Tuning a nanobody against an ABM domain-containing protein

The starting design is a 126-residue nanobody (VHH) that lays all three of its CDR loops against an ABM domain-containing protein from Bacillaceae, covering a largely nonpolar patch of helix, strand and loop. All structures and binding effects described here are computed predictions, not measurements.

Target sequence: MLIIHAKSFVKPEFKEEYLEKVNVMIAGSRKEEGNVSYSLFQDTENENAFMMVEVWRDAEAVALHEKSDHFVQFVTNAKEFFSAPLELKVFAGEEAKLS

Starting design: QVQLVESGGGLVQPGGSLRLSCVASGFTGPFTIFFSDGWFRQAPGKEREGLSRIYILSDGFTSYSDSVKGRFTISRDNAKNTVYLQMNSLKPEDTAVYYCARWYPYSPDDDEADYWGQGTQVTVSS

Structure prediction before any mutation:
Amino acid sequence: MLIIHAKSFVKPEFKEEYLEKVNVMIAGSRKEEGNVSYSLFQDTENENAFMMVEVWRDAEAVALHEKSDHFVQFVTNAKEFFSAPLELKVFAGEEAKLS
Amino acid sequence: QVQLVESGGGLVQPGGSLRLSCVASGFTGPFTIFFSDGWFRQAPGKEREGLSRIYILSDGFTSYSDSVKGRFTISRDNAKNTVYLQMNSLKPEDTAVYYCARWYPYSPDDDEADYWGQGTQVTVSS
């Protein structure tokens, strides 16, 4: 599995439009066969910082996601929303069993 | 199979201009749209110096070292997978080998890129 932390820094004046458009991307992403989970979180210490926490089956699933209409449409518009470059971390692994 | 190939180096007089190009090929798979590109240079007997960085997704996010700010401009043609360095008002101290570089999206260190080109020589002399 691939786990993605994508941290976005949003201009305050664009926050409402960002959230509207990111919800469309969330809905589309969750319909993809290779998506395990896709959820947006807000930083409690910075109301304009958000993290998408994504889990994908494998690298092929992520490659298909990056070609999807909902991803391409979001990215095309997202350039206007951000106040800083995206912070992206990618981890490979499996969910550990605790006993 | 991944390559960064620079071109556009050469001999130029002080005050002149050059445009460097770097074509990326063989980069496949996920996350390629989150990469960033940049330029470094290394003069004889000196450490490699970072000059500029540009993010593929974000054409509004560029950075420049103080030594080249205002004289050099980084840009990108996403359709050609090519990054450019427009170098104006060249000085003899700009003489160096210039390297194209590419970072993974999770590489926060501006000085340690993940992929490097072979370099192209730029010589500024009268």

Numbering is sequential along each chain and follows no antibody scheme. In the binder's CDR1, Pro30 rests on target Ala59 and Val62, while Phe31 sits among target Leu2, Ile4, Val62, Leu88 and Val90 and hydrogen-bonds through its backbone to target Glu66. Binder Ile33 and Phe34 share target Phe71, and Phe34 also reaches target Leu86 and Leu88. In CDR2, Tyr55 meets target Pro85, Leu57 meets target Val75, and Phe61 lies along the target loop from Phe82 to Pro85. In CDR3, Pro105 and Tyr106 lean on target Leu88, with the tyrosine extending to target Lys89.

Each round mutates the incumbent, the best design so far. A variant that is predicted to bind better replaces it, and any other is discarded.

Round 1 pairs Phe34→His with Phe61→Tyr, and the predicted outcome is a loss of binding. The two phenylalanines cover target Phe71, Leu86, Leu88 and the Phe82 to Pro85 loop, but the variant cannot be placed reliably on the target. Both mutations bring polar atoms to mostly nonpolar surfaces, a plausible cost that cannot be assigned to either alone.

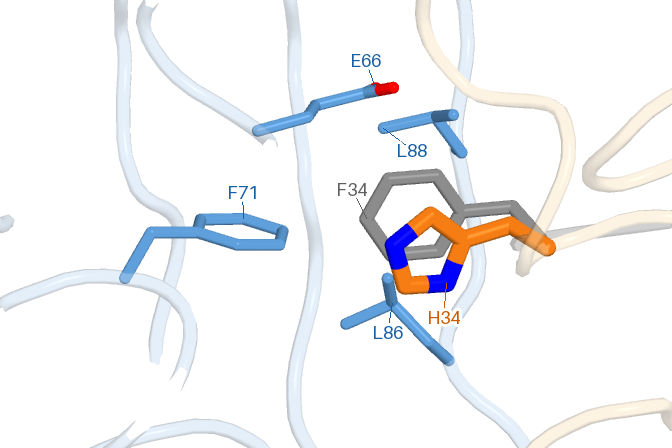
Phe34→His overlaid on the earlier pose near target Glu66, Phe71, Leu86 and Leu88, with the old side chain gray, the new one orange and target residues blue. Throughout, dashed lines are the polar contacts of just the one model drawn; the discussion ignores those that don't recur across predictions.

Round 2 tries Tyr55→Asp, and the computed verdict is detrimental. The tyrosine ring lies against target Pro85, and with aspartate the binding position becomes uncertain. Aromatic rings pair well with proline, and a short, charged side chain is probably a poor substitute.

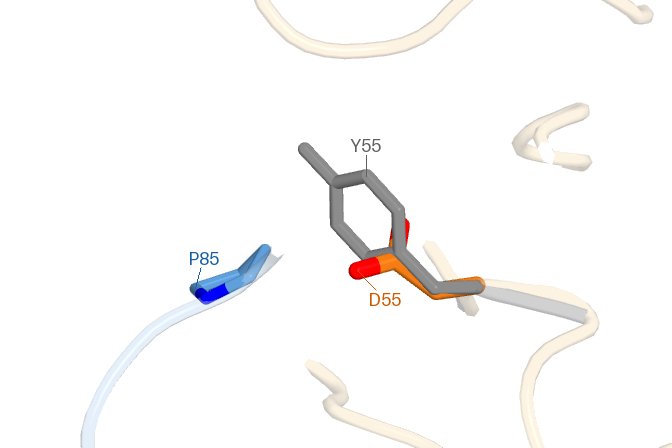
Tyr55→Asp overlaid on the earlier pose beside target Pro85.

In round 3, the binder carrying Phe31→Leu and Phe61→Tyr shows a predicted loss of affinity compared with the incumbent. No dependable model of the complex emerges. Leucine may underfill the pocket around target Ile4, Val62 and Leu88, but the tyrosine, also present in round 1, could equally be responsible.

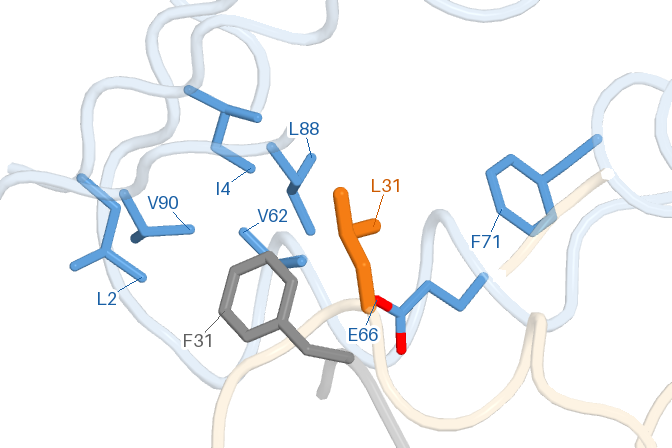
Phe31→Leu among target Leu2, Ile4, Val62, Glu66, Phe71, Leu88 and Val90.

Round 4 modifies the binder through Tyr55→Leu, and its modelled affinity falls. The variant's placement is unclear, so the contact with target Pro85 cannot be followed. Since nonpolar leucine loses ground as aspartate does, the ring's size or flat shape seems to matter beyond simple hydrophobicity.

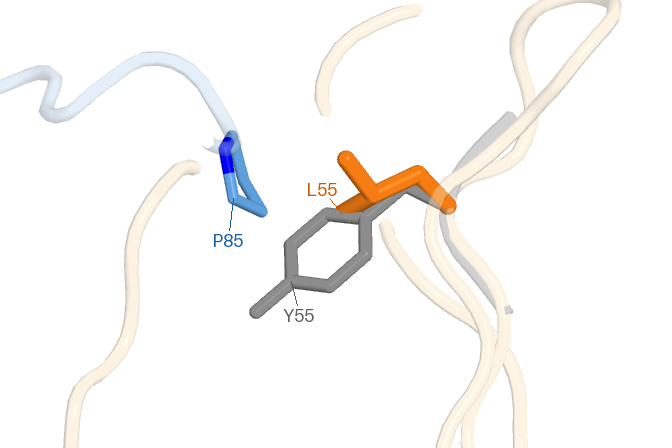
Tyr55→Leu overlaid on the earlier pose beside target Pro85.

In round 5, Asp59→Leu yields a binder expected to grip the target less firmly than the incumbent. The aspartate only grazes target Lys79, and the leucine variant has no trustworthy pose. Losing a mild charge attraction or exposing a greasy side chain to water could contribute, though so slight a contact settles little.

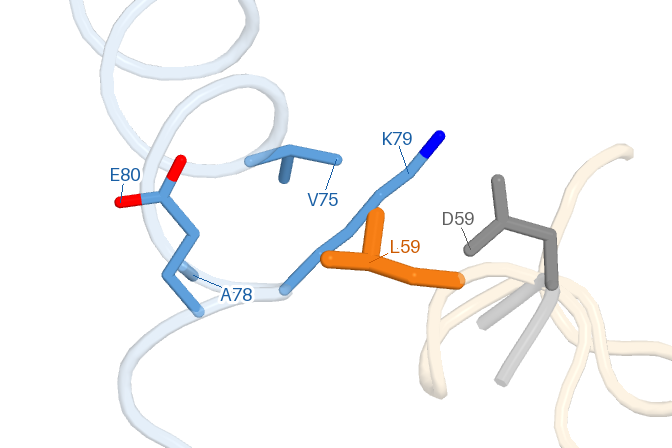
Asp59→Leu overlaid on the earlier pose near target Val75, Ala78, Lys79 and Glu80.

With Phe34→Leu, Tyr55→Ile, Leu57→Asp and Tyr106→Phe installed in round 6, the design is predicted to be an inferior binder. The original residues span the site, from target Phe71 and Val75 to Pro85, Leu88 and Lys89, and where their replacements sit is unresolved. Removing two rings and putting a charge beside a valine both look unfavorable, but the effects cannot be separated.

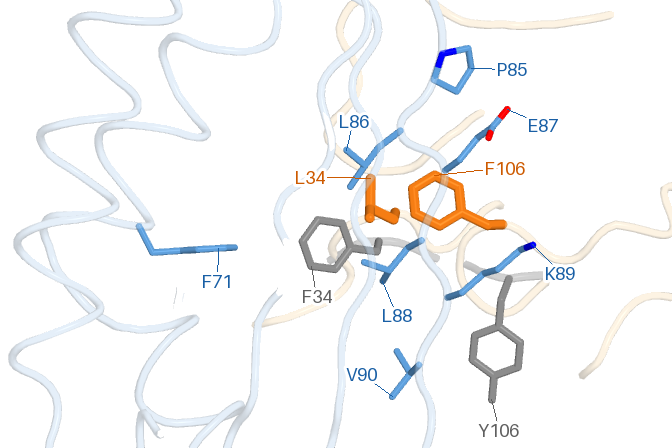
Tyr106→Phe and Phe34→Leu overlaid on the earlier pose, with target Phe71 and Pro85 through Val90.

The computed outcome of Phe35→Pro in round 7 is a loss of binding. Binder Phe35 has no lasting contact with the target, yet the variant cannot be positioned with confidence. Proline restricts the backbone and removes an amide hydrogen, so it may distort the CDR1 segment that presents Phe31 and Phe34.

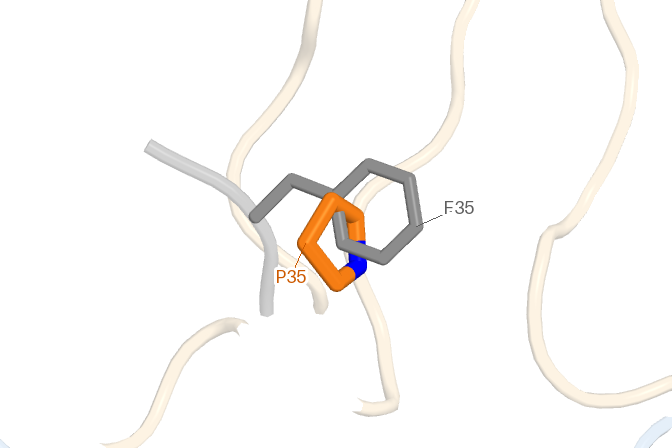
Phe35→Pro, with no target residue close enough to draw.

Round 8 combines Ile33→Leu and Pro108→Ser, and the predicted verdict is beneficial, so both are carried forward. Leucine rests on target Phe71 just as isoleucine does, binder position 108 makes no steady contact in either form, and binder Phe31 loses touch with target Leu2. These contacts do not explain the gain, which might reflect a better fit of leucine or a more relaxed CDR3.

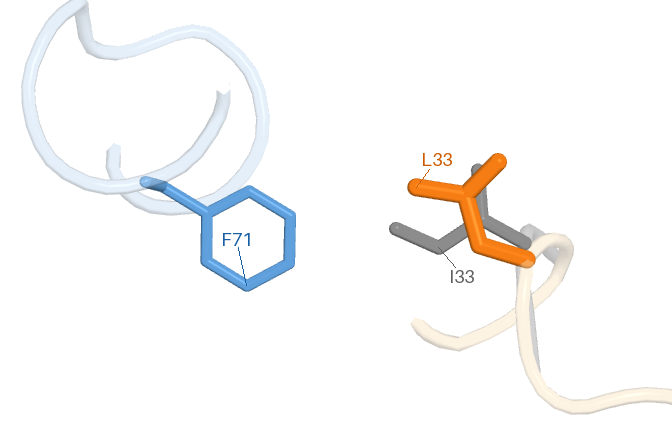
Ile33→Leu beside target Phe71.

In round 9, the binder carrying Ser58→Asn, Asp59→Pro, Tyr106→Lys and Ser107→Gly shows a modelled gain in affinity over the incumbent, and all four mutations are kept. In CDR2, Ser58 brushes target Pro85 and Leu86, whereas Asn58 brushes target Lys79, Phe82 and Leu86. Binder Pro59 gives up the aspartate's faint contact with that lysine, so a negative charge there appears dispensable.

In CDR3, Tyr106, which in the round 8 design rests on target Val90, gives way to a lysine that skims target Leu88, and Gly107 comes lightly against target Glu87, Leu88 and Lys89. Binder Phe31 regains target Leu2 but loses Leu88. The new CDR2 and CDR3 contacts are all slight, so the benefit may lie in how proline and glycine shape the loops, although no mutation is isolated.

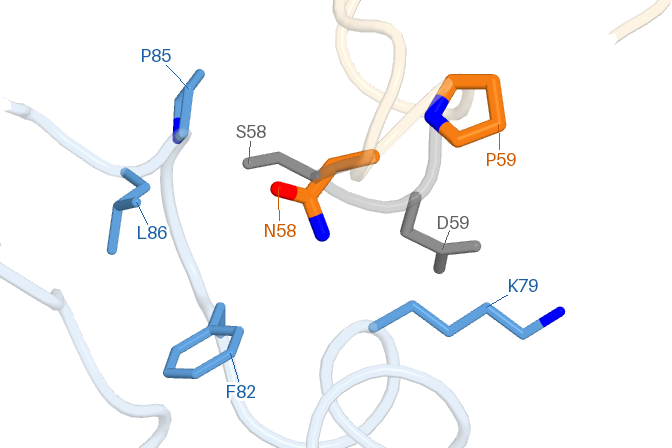
Ser58→Asn and Asp59→Pro near target Lys79, Phe82, Pro85 and Leu86.

Round 10 alters the binder through Leu57→Lys, and its predicted affinity falls. Lysine still lies against target Val75, while binder Phe31 slips away from target Leu2. The lysine's hydrocarbon stem can presumably stand in for part of the leucine, but its flexibility and charged tip may suit this nonpolar spot on the helix less well.

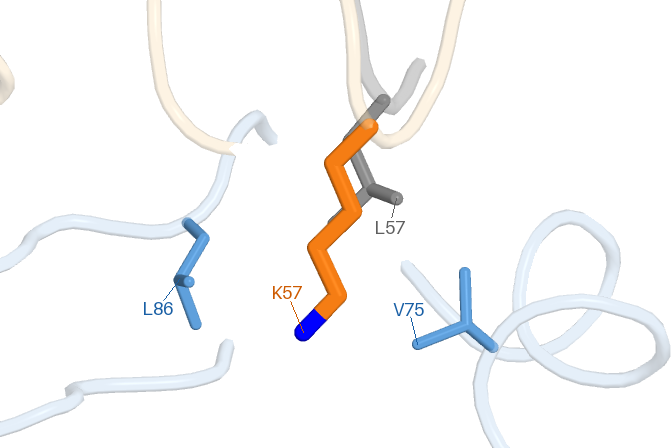
Leu57→Lys near target Val75 and Leu86.

In round 11, Phe35→Gln yields a binder computed to hold the target far less firmly than the incumbent. Once again, changing a residue with no steady target contact leaves the complex poorly defined. Glutamine lacks proline's backbone restrictions, which suggests that the phenyl ring itself matters, perhaps as an internal support for the binding loops.

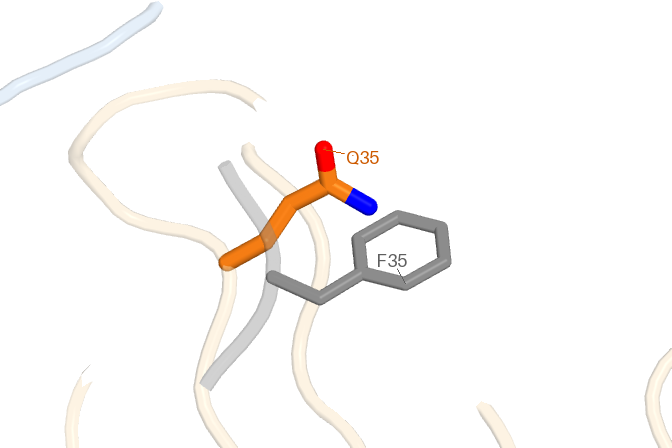
Phe35→Gln overlaid on the earlier pose, with no target residue near enough to show.

With Tyr104→Pro installed in round 12, the design is predicted to be a superior binder and becomes the incumbent. Neither residue engages the target consistently, but binder Phe31 recovers its contact with target Leu88. The effect is probably indirect, with a second proline beside binder Pro105 stiffening CDR3 in a useful shape.

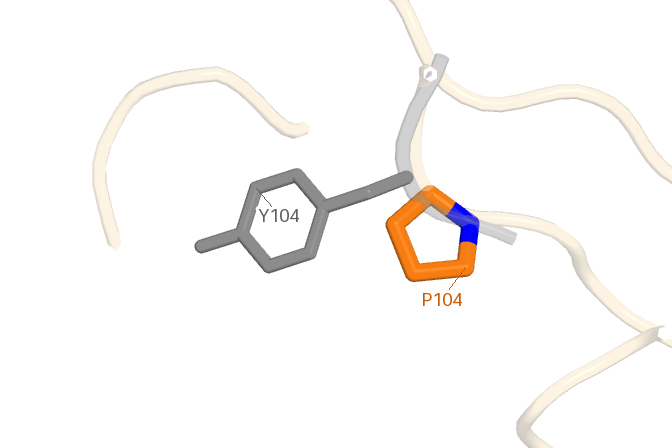
Tyr104→Pro, with no target residue close enough to draw.

Round 13 joins Pro30→Asn with Phe34→Met, and the modelled outcome is a large loss of binding. Asparagine stays on target Val62 and trades proline's packing against target Ala59 for a hydrogen bond to that residue's backbone. Methionine keeps target Leu86 and Leu88 but misses Phe71, and binder Phe31 loses target Leu2. The new hydrogen bond apparently cannot repay the lost packing, though either mutation could be the main cause.

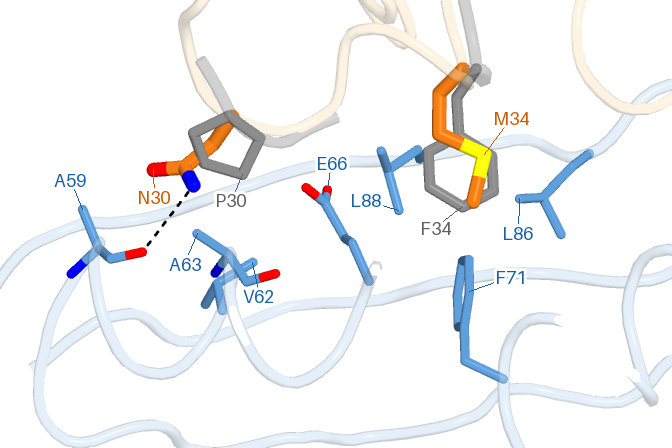
Pro30→Asn and Phe34→Met with target Ala59, Val62, Ala63, Glu66, Phe71, Leu86 and Leu88.

Round 14 tests Phe61→His, and the computed verdict is strongly detrimental. Phenylalanine covers target Phe82, Ser83, Ala84 and Pro85, whereas histidine retains only Ala84 and Pro85. Binder Asn58 settles against target Lys79 without making up the difference. The smaller, more polar ring seems unable to cover enough of this loop.

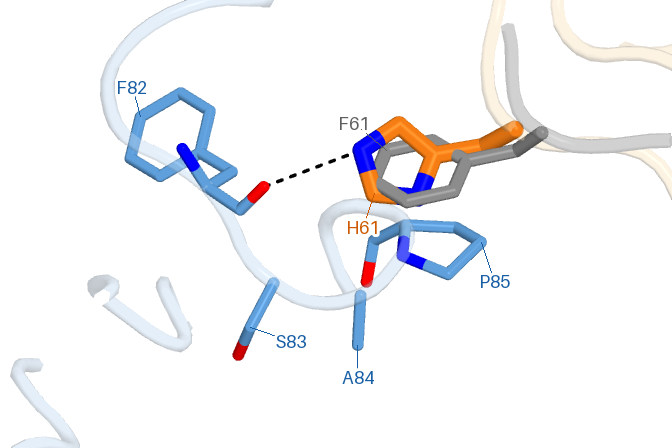
Phe61→His against target Phe82, Ser83, Ala84 and Pro85.

In round 15, the binder carrying Phe31→His shows a large predicted loss of affinity relative to the incumbent. Phenylalanine fills the pocket formed by target Leu2, Ile4, Val62, Leu88 and Val90, and the histidine variant finds no convincing pose. These aliphatic side chains offer no hydrogen-bond partners, so burying histidine's ring nitrogens among them is probably costly.

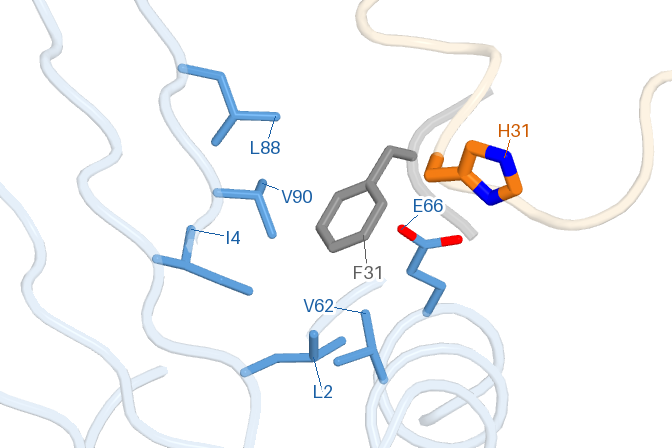
Phe31→His overlaid on the earlier pose among target Leu2, Ile4, Val62, Glu66, Leu88 and Val90.

Round 16 changes the binder through Leu57→Lys and Phe61→Trp, and its expected affinity falls sharply. Lysine keeps target Val75, and tryptophan spans target Phe82 to Pro85. Contacts go missing in CDR1 instead, where Pro30 leaves target Ala59, Phe31 leaves target Leu2 and Phe34 leaves target Leu88. The lysine alone costs less in round 10, albeit in an earlier incumbent, so the bulky tryptophan may add to the harm by shifting the whole binder.

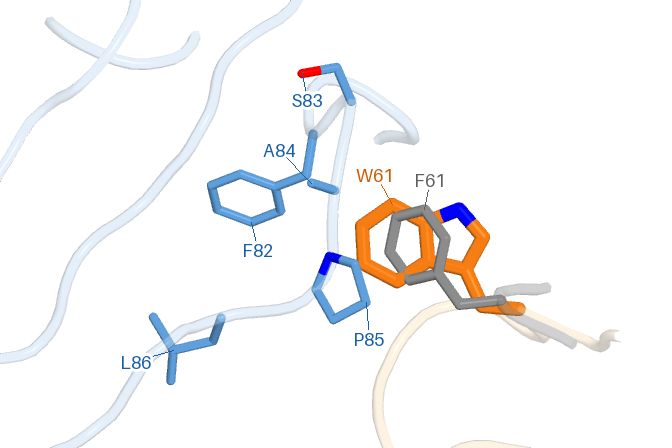
Phe61→Trp against target Phe82 through Leu86.

In round 17, Phe61→Ile yields a binder predicted to grip far less firmly than the incumbent. Like histidine, isoleucine holds target Ala84 and Pro85 but lets go of Phe82 and Ser83. Being nonpolar is apparently not enough here without the reach and flat face of the phenyl ring.

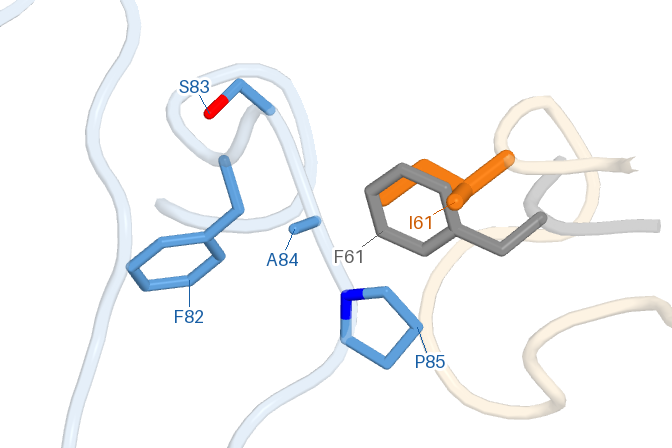
Phe61→Ile against target Phe82, Ser83, Ala84 and Pro85.

With Gly60→Asp installed in round 18, the design is computed to be a superior binder, and the mutation is retained. Neither glycine nor aspartate makes steady contact with the target, but other binder residues gain. Pro30 reaches target Ala63, Asn58 hydrogen-bonds to the backbone of target Lys79, and Lys106 forms a backbone-to-backbone hydrogen bond with target Leu88. Replacing a flexible glycine may steady CDR2 and let the binder seat more closely.

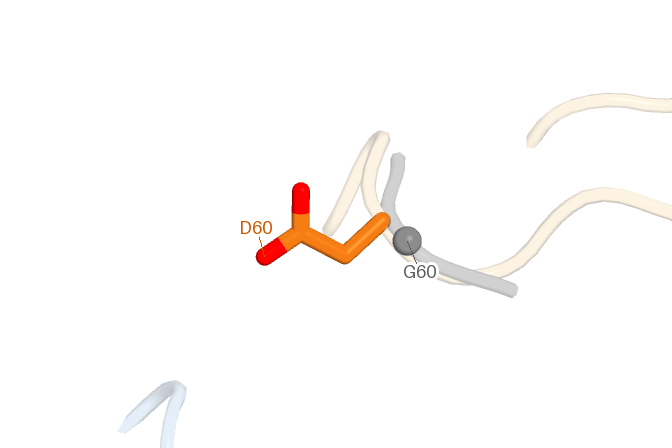
Gly60→Asp, with no target residue near enough to show.

Round 19 brings together Tyr55→Glu, Asn58→Trp, Lys106→Tyr and Gly107→Thr, and the predicted outcome is a large loss of binding. Glutamate only grazes target Pro85, where tyrosine lies snugly. Tryptophan leans on target Lys79 and Phe82 but forfeits the asparagine's hydrogen bond. Binder Tyr106 and Thr107 merely skim target Leu88, and the backbone bond to it is gone. Binder Leu33 also parts from target Phe71, and binder Asp109 loses a salt bridge to target Lys89. The change at position 55 fits rounds 2 and 4, but the blame may be shared.

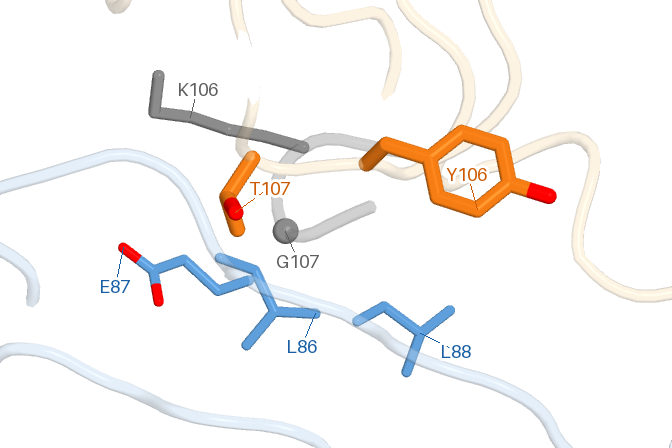
Lys106→Tyr and Gly107→Thr beside target Leu86, Glu87 and Leu88.

The best design overall is the incumbent from round 18, which is predicted to bind far better than the start. It carries Ile33→Leu, Ser58→Asn, Asp59→Pro, Gly60→Asp, Tyr104→Pro, Tyr106→Lys, Ser107→Gly and Pro108→Ser, and its interface is modelled with confidence.

Final design: QVQLVESGGGLVQPGGSLRLSCVASGFTGPFTLFFSDGWFRQAPGKEREGLSRIYILNPDFTSYSDSVKGRFTISRDNAKNTVYLQMNSLKPEDTAVYYCARWPPKGSDDDEADYWGQGTQVTVSS

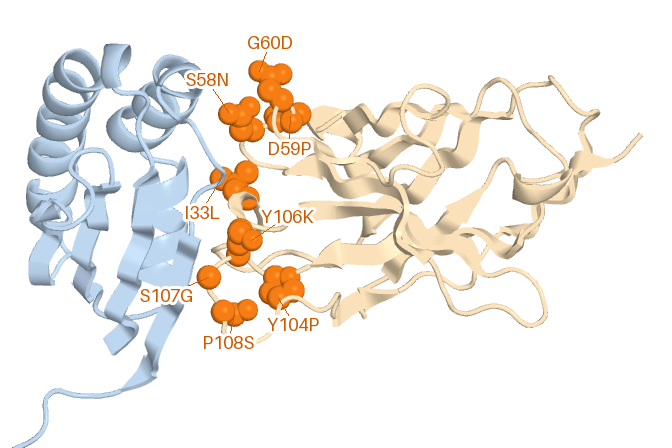
The whole final complex, with the target pale blue, the binder pale orange and side chains that differ from the start shown as orange spheres.

For this target, the predictions favor a binder built around three phenylalanines: Phe31 in the aliphatic pocket, Phe61 along the target's Phe82 to Pro85 loop, and Phe34 between target Phe71, Leu86 and Leu88. Single mutations support the first two, while the case for Phe34 rests on combined changes. Around them, the favored binder keeps Tyr55 on target Pro85, leucines at 33 and 57 on target Phe71 and Val75, prolines at 30 and 105, and Phe35 as a likely internal support. Its polar links run from Asn58 to the backbone of target Lys79, from the Lys106 backbone to that of target Leu88, from the Phe31 backbone to target Glu66, and from Asp109 to target Lys89.

The predictions disfavor shrinking the aromatic anchors, putting polar or charged groups on the nonpolar contacts, replacing binder Phe35 and, less certainly, enlarging position 61. They favor leaving the anchors intact and adjusting the neighboring loop residues, at binder positions 58 to 60 and 104 to 108, where even a residue with no steady target contact can improve modelled binding.